The target is a bacterial transcription regulator PadR N-terminal domain-containing protein.

Target sequence: MCDIKSCGCHDHHLKIEGFIVPCILFLLDEKPAHGYELMEKLNSLAFVEMPPDPSMVYRHLRHLEKEGQVKSKLEPGSGGPARKVYSMTADGKEYLHLWAAKISSRLSVLQKFLDAYEKKYGADEN

Starting binder sequence: SEEEKREIKREIAKEIFDILEALSDLIEELKERGEGNEEIIERIEDIEEELIEIAMYLLEQLQ

Backbone model:
Amino acid sequence: MCDIKSCGCHDHHLKIEGFIVPCILFLLDEKPAHGYELMEKLNSLAFVEMPPDPSMVYRHLRHLEKEGQVKSKLEPGSGGPARKVYSMTADGKEYLHLWAAKISSRLSVLQKFLDAYEKKYGADEN
Amino acid sequence: SEEEKREIKREIAKEIFDILEALSDLIEELKERGEGNEEIIERIEDIEEELIEIAMYLLEQLQ
Repeated sequence: MCDIKSCGCHDHHLKIEGFIVPCILFLLDEKPAHGYELMEKLNSLAFVEMPPDPSMVYRHLRHLEKEGQVKSKLEPGSGGPARKVYSMTADGKEYLHLWAAKISSRLSVLQKFLDAYEKKYGADEN
Repeated sequence: SEEEKREIKREIAKEIFDILEALSDLIEELKERGEGNEEIIERIEDIEEELIEIAMYLLEQLQ
């Protein structure tokens, strides 16, 4: 029987979809941002292979706000409707650090696999 | 001018993203209210998808 607490092999949330949350928090720690600014920055990140669509990003922002990791306020728009400005909270910063620790742990496991692969196949010339 | 055309596209993209944000909030509010909203949500999601295509096209043009 394997559950999340009993097996480190369940620590496989490094896919782009799961990686969006720490990216959002990372960008908001630099500077508060409107949703469109955040989308622009997410789409330009070199380590994002396929940027998420806006509806997924806004869903993550809403969830993070509901959990207290992000907050928003309305700022008057220039000639248009007011726009939300998102910022990271202290809880969000702790959550980002937890994400960094999870990523580091996963990298260690992946490195062990690559070391074993290299031992098995790297001495042979194909 | 080329710069003037780019600024217009940028402002259009910003407005579409604002609309997408509002639609995302509306969809989630409708889901939280519970039963009876599934058809309306689906129709709003169809509109959202079309707007996403336009917004992403504009972002690509501005790069």

All structures here are computed, so every effect on binding is a prediction and not a measurement.

## Mutant 1: Asp25Gln

Asp25Gln replaces an acid on the binder's first helix with a longer, neutral amide. The starting design has no reliable placement on the target, so Asp25 has no assignable contacts. The edit is predicted to impair binding, and the starting design remains the baseline. The mutant cannot be placed reliably either, so contacts offer no explanation.

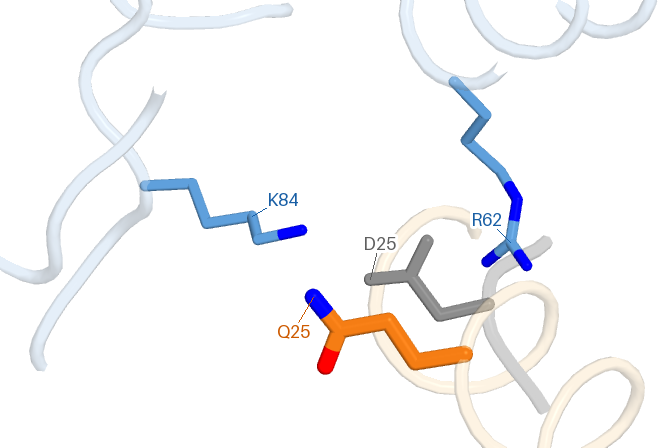
Asp25Gln, with the old side chain in gray, the new one in orange, and target Arg62 and Lys84 in blue. Each close-up shows one of several predicted models, with close polar atoms joined by dashes; some don't hold up in repeat predictions, and the text doesn't count them.

## Mutant 2: Leu20Thr

Leu20Thr puts a smaller, more polar side chain on the first helix, where the leucine's partners are likewise unknown. By the model, this mutant is less likely to bind, and it is dropped. Its position on the target remains uncertain; lost hydrophobic surface is only a possible cause.

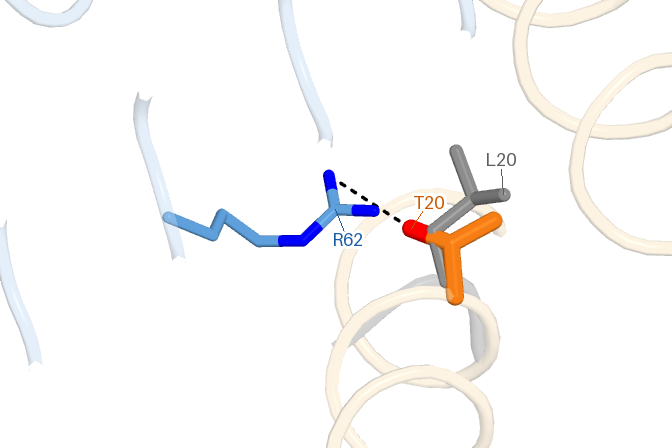
Leu20Thr and target Arg62, with the previous binder superimposed on the mutant's pose.

## Mutant 3: Ser24Val

Ser24Val exchanges a small polar residue on the first helix, again without defined contacts, for a branched hydrophobic one. The edit is predicted to improve binding, and the mutant becomes the baseline. The binder now has a defined placement, with Val24 resting against target Ser55, Tyr58 and Arg59. Valine probably covers this patch of target helix more fully than serine can.

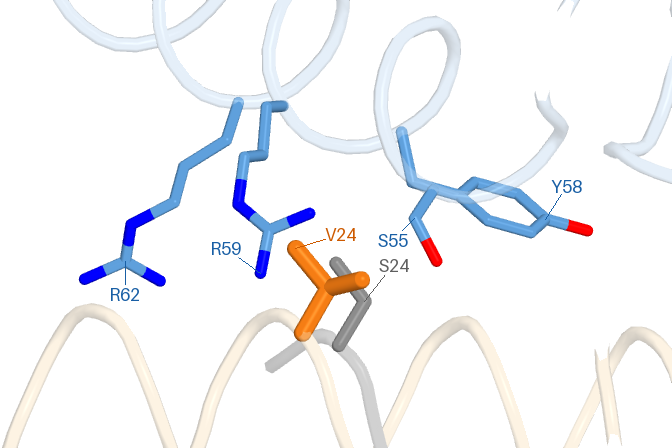
Ser24Val with target Ser55, Tyr58, Arg59 and Arg62.

## Mutant 4: Ile52Asn

Ile52Asn places an amide on the binder's second helix, where isoleucine lies against target Pro54. The model makes this mutant more likely to bind, and the edit is carried forward. Asn52 touches target Asp53 and Pro54 and hydrogen-bonds to both the side chain and the backbone of Ser55. These polar groups at the start of a target helix plausibly prefer a hydrogen-bonding partner. Elsewhere, binder Leu20 gains contact with target Pro54, while the losses include binder Glu15's salt bridge to target Arg83.

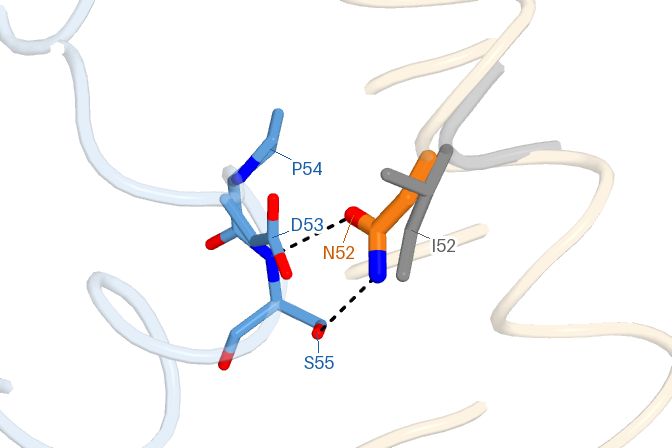
Ile52Asn with target Asp53, Pro54 and Ser55.

## Mutant 5: Lys14Asp

Lys14Asp reverses the charge of a first-helix residue that leans on target Tyr36. Predicted binding is about the same, so the baseline keeps lysine. Asp14 gives up the tyrosine contact and forms a salt bridge with target Arg83, and one interaction may roughly compensate for the other.

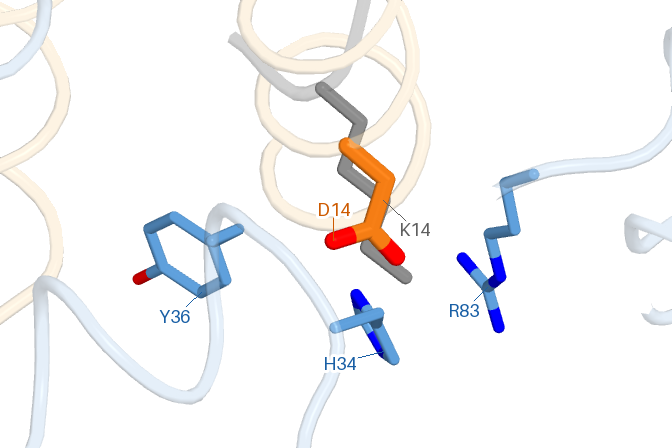
Lys14Asp with target His34, Tyr36 and Arg83.

## Mutant 6: Asn52Ser

Asn52Ser shortens the residue that touches target Asp53 and Pro54 and hydrogen-bonds to Ser55. The edit is predicted to be harmless, but brings no gain and is not retained. Ser52 hydrogen-bonds to target Asp53 and Ser55, though not to the latter's backbone. A small polar side chain that still bonds to Ser55 appears sufficient.

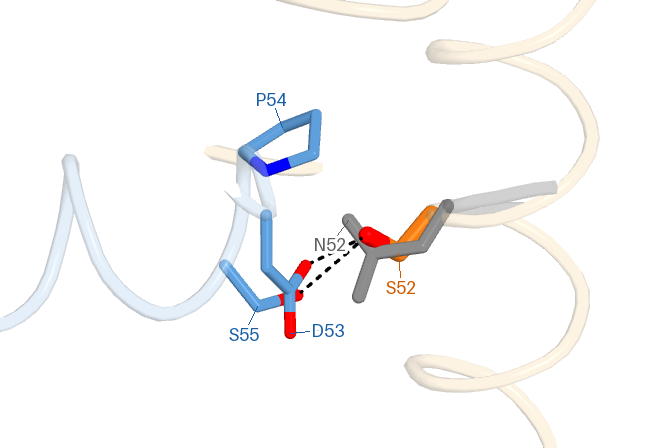
Asn52Ser with target Asp53, Pro54 and Ser55.

## Mutant 7: Glu11Asp

Glu11Asp trims a first-helix acid that only grazes target Arg83. By the model, the mutant is about as likely to bind as the baseline, which stays in place. Asp11 makes no persistent contact with the target, suggesting that this peripheral position contributes little with either acid.

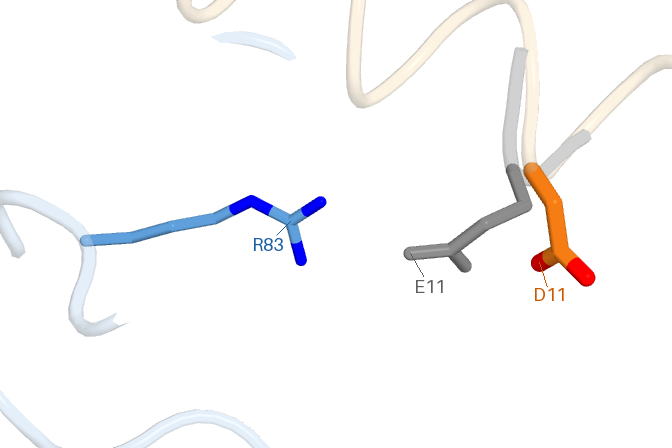
Glu11Asp with target Arg83.

## Mutant 8: Glu48Phe

Glu48Phe puts an aromatic ring on the second helix, where glutamate touches and hydrogen-bonds to target Ser55 and forms a salt bridge with target Arg59. The edit is predicted to be very harmful and is discarded. Phe48 still touches Ser55 but makes neither polar interaction, and binder Asn52 also loses its hydrogen bonds to that serine. The large penalty probably reflects both the missing charge pair and the disturbed bonding next to it.

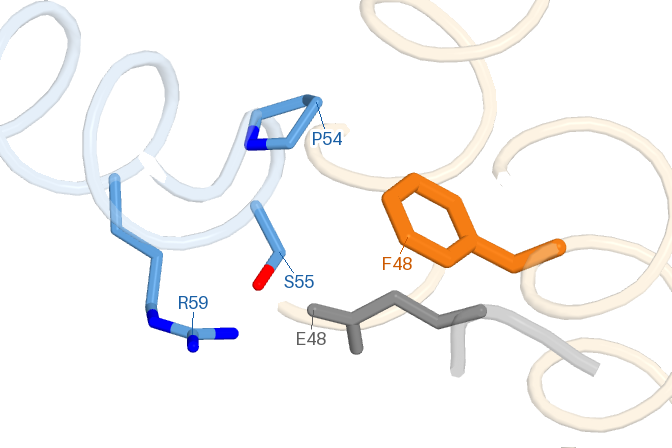
Glu48Phe with target Pro54, Ser55 and Arg59.

## Mutant 9: Asn52Arg

Asn52Arg substitutes a long, positive side chain for the amide that sits against target Asp53 and Pro54 and bonds to Ser55. This is predicted to impair binding, so asparagine stays. Arg52 touches only target Pro54 and forms no salt bridge with Asp53, despite their opposite charges. It seems too long to make the close hydrogen bonds to Ser55.

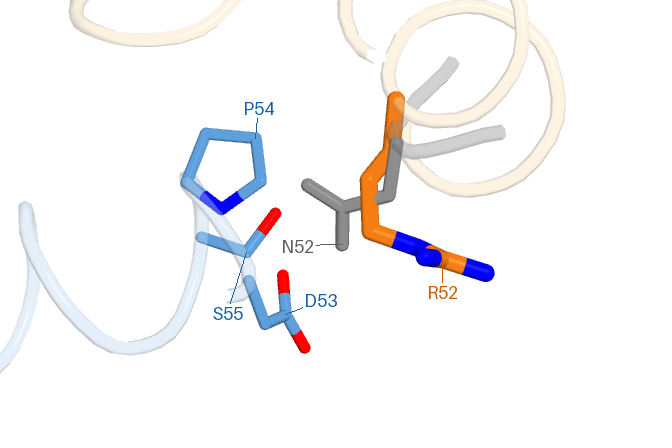
Asn52Arg with target Asp53, Pro54 and Ser55.

## Mutant 10: Asn52His

Asn52His replaces the same hydrogen-bonding partner of target Ser55 with a polar ring. The mutant is less likely to bind, according to the model, and the baseline is unchanged. His52 contacts target Asp53, Pro54 and Ser55, but hydrogen-bonds only to Asp53. Asparagine and serine bond to Ser55, whereas isoleucine, arginine and histidine do not, which suggests that this bond is what the position mainly supplies.

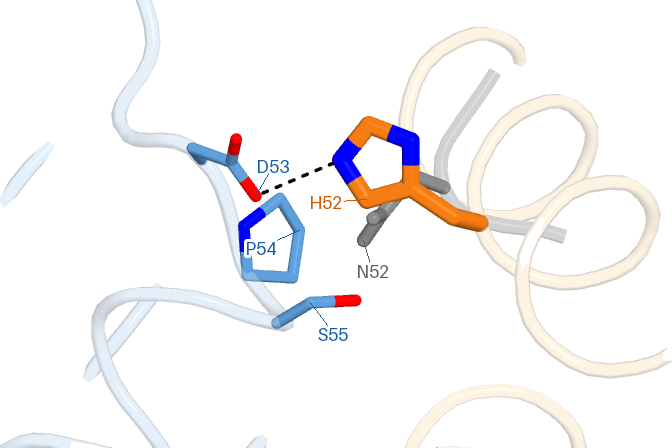
Asn52His with target Asp53, Pro54 and Ser55.

## Mutant 11: Ala13Val

Ala13Val enlarges a first-helix side chain that touches target Tyr36. The edit is predicted to be neutral and is not carried forward. Val13 meets the same tyrosine, and binder Phe17 picks up a contact with target Gly35. There appears to be room for the added bulk but little reward for it.

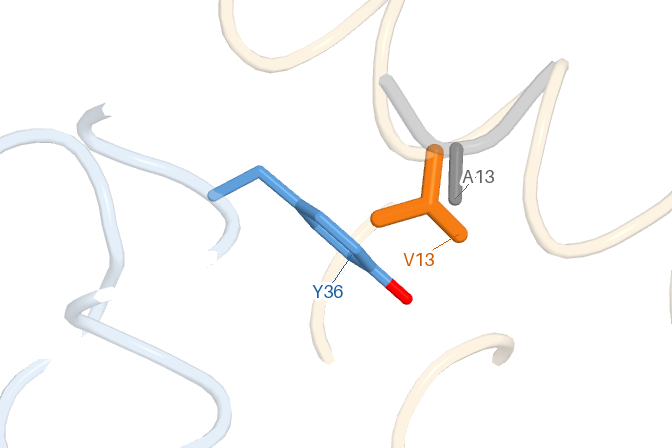
Ala13Val with target Tyr36.

## Mutant 12: Leu20Val

Leu20Val shortens a hydrophobic residue that now lies against target Pro54 and Tyr58. The model finds binding about equally likely, and the baseline keeps leucine. Val20 holds both contacts and adds target Ser55, while binder Glu48 loses its hydrogen bond to that serine. Given the predicted harm from the similarly shaped threonine, hydrophobicity may matter more than length here, although that edit was made in a different background.

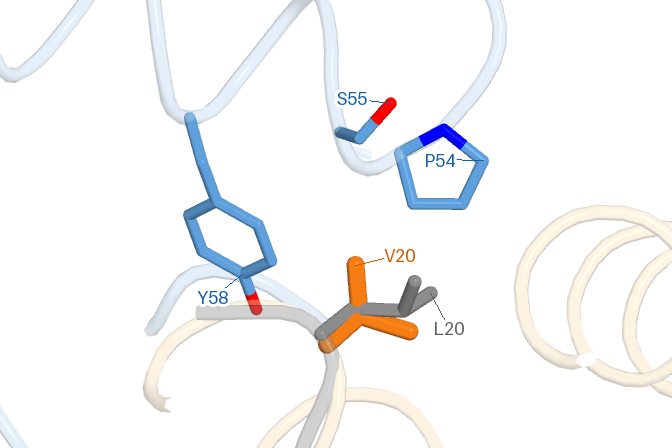
Leu20Val with target Pro54, Ser55 and Tyr58.

## Mutant 13: Val24Thr

Val24Thr swaps a methyl group for a hydroxyl on the residue that contacts target Ser55, Tyr58 and Arg59. The swap is predicted to be harmless, with no advantage, and valine is retained. Thr24 stays against Tyr58 and Arg59 but leaves Ser55, which also loses its hydrogen bond to binder Glu48. Threonine shares valine's branching and serine lacks it, so shape may count for more than polarity at this position.

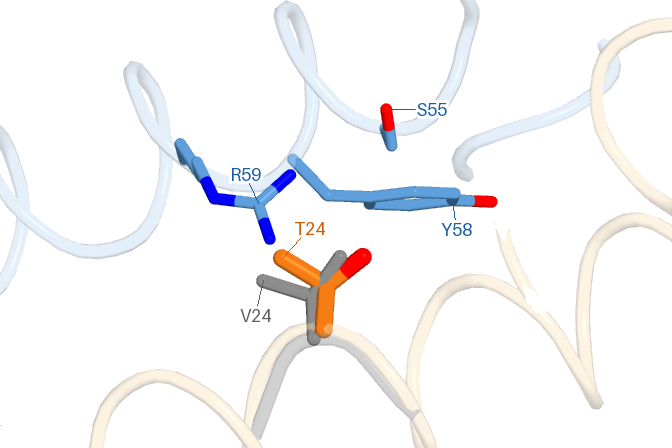
Val24Thr with target Ser55, Tyr58 and Arg59.

## Mutant 14: Phe17Tyr and Glu29Asp

Phe17Tyr and Glu29Asp are made together on the first helix. Phe17 nestles among target Tyr36, Met39, Pro54 and Tyr58, with its backbone hydrogen-bonded to Tyr58, while Glu29 only brushes target Arg62. The pair is predicted to be helpful, and both edits enter the baseline.

Tyr17 preserves the phenylalanine's contacts, and Asp29 forms a salt bridge with target Arg62. Elsewhere, binder Arg10 leaves target Tyr36 to pair with Glu40, binder Glu21 meets target Tyr86, and binder Asn52 gains a hydrogen bond to target Asp53. The added polar interactions may explain the gain, but neither edit is tested alone, so neither can take the credit.

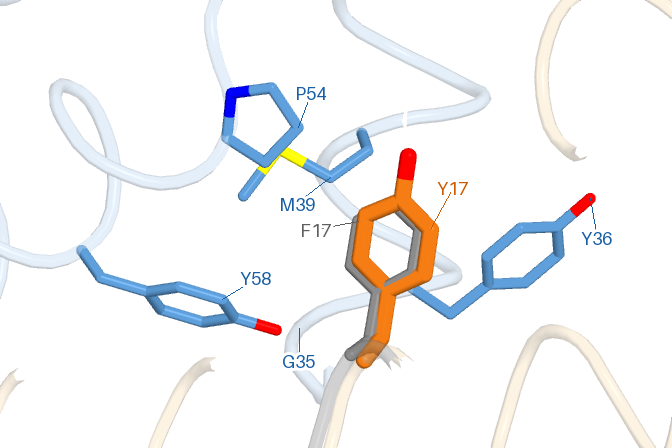
Phe17Tyr with target Gly35, Tyr36, Met39, Pro54 and Tyr58.

## Mutant 15: Tyr17Glu

Tyr17Glu puts an acid in place of the ring that sits among target Tyr36, Met39, Pro54 and Tyr58. By the model, this mutant is far less likely to bind, and tyrosine stays. Glu17 still touches Tyr36, Met39 and Tyr58 and hydrogen-bonds to the last, but no longer reaches Pro54. Binder Ala13, Lys14 and Val24 also lose contacts. A charged group is costly to strip of water and probably covers this largely hydrophobic patch much less well than an aromatic ring.

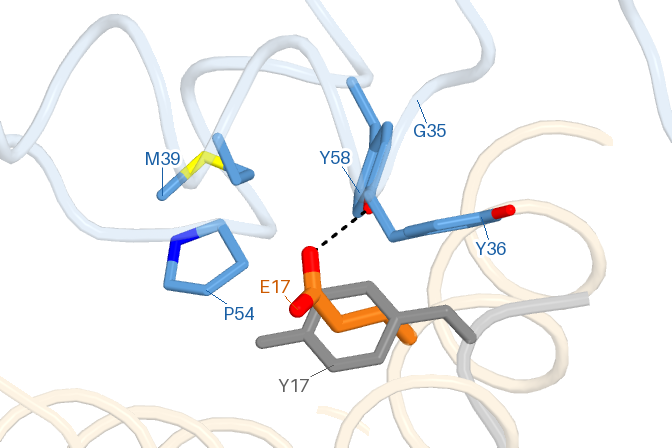
Tyr17Glu with target Gly35, Tyr36, Met39, Pro54 and Tyr58.

## Mutant 16: Glu48Asp

Glu48Asp shortens the acid that hydrogen-bonds to target Ser55 and pairs with target Arg59. The edit is predicted to be harmful and is not kept. Asp48 retains the hydrogen bond but loses the salt bridge, and binder Glu28 loses its own bridge to Arg59. Glutamate's reach to the arginine is probably the important feature: both replacements at this position forfeit it, whereas mutants 12 and 13 lose the Ser55 hydrogen bond at no clear predicted cost.

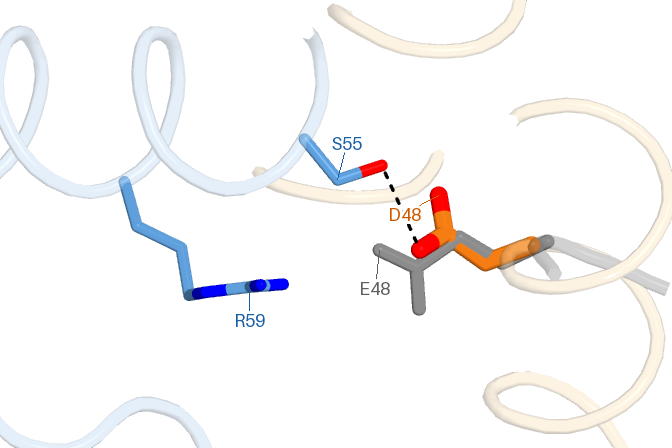
Glu48Asp with target Ser55 and Arg59.

## Mutant 17: Val24Thr and Asn52Ile

Val24Thr and Asn52Ile alter both helices. In the baseline, Val24 contacts target Ser55, Tyr58 and Arg59, and Asn52 hydrogen-bonds to target Asp53 and Ser55. Together the edits are predicted to impair binding severely, and neither is adopted. Thr24 touches only Tyr58 and Arg59, and Ile52 only Pro54, so both let go of Ser55. Binder Arg10 also loses its salt bridge to target Glu40. Mutants 4 and 13 point to Asn52Ile as the likelier cause, though the edits may compound each other in this background.

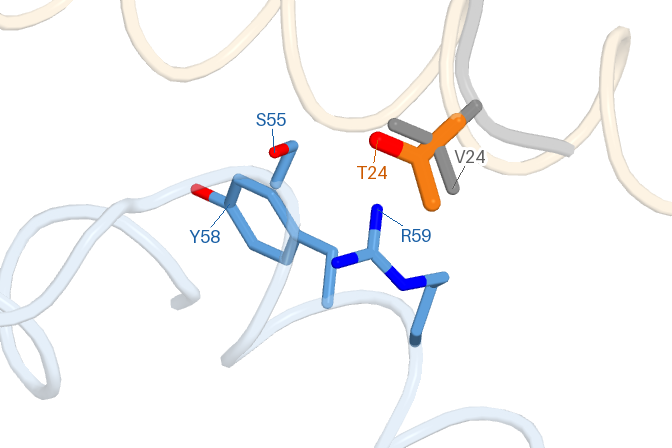
Val24Thr with target Ser55, Tyr58 and Arg59.

## The resulting design

The best design overall is mutant 14, which carries Phe17Tyr, Ser24Val, Glu29Asp and Ile52Asn. By the model, it is far more likely to bind than the starting design, and its interface is predicted with confidence.

Final binder sequence: SEEEKREIKREIAKEIYDILEALVDLIEDLKERGEGNEEIIERIEDIEEELNEIAMYLLEQLQ

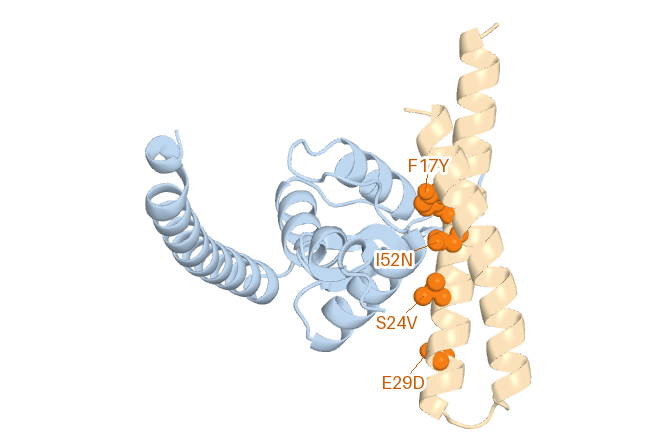
The whole final complex, with the target in pale blue, the binder in pale orange, and side chains that differ from the start as orange spheres.

## What the predictions favor

On the binder's first helix, the predictions favor an aromatic residue at position 17, set among target Tyr36, Met39, Pro54 and Tyr58. Position 20 suits a hydrophobic residue, leucine or valine, and position 24 a compact branched one, with threonine matching valine when Asn52 is present. On the second helix, they favor glutamate at position 48, long enough to reach target Arg59, and asparagine or serine at position 52 to hydrogen-bond with target Ser55.

Complementary charges surround this core in the model. Binder Asp18, Asp25, Glu28, Asp29 and Glu32 meet a basic surface formed by target Arg59, Arg62, Lys66, Arg83 and Lys84, and binder Arg10 pairs with target Glu40. Binder Glu21, Met56 and Leu59 add packing, though most of these surrounding contacts are not tested individually. Binder positions 11, 13 and 14 tolerate the edits tried.

The predictions argue against an acid at binder position 17, serine at 24, a shorter acid or an aromatic ring at 48, and bulky or nonpolar residues at 52 that give up hydrogen bonding to target Ser55.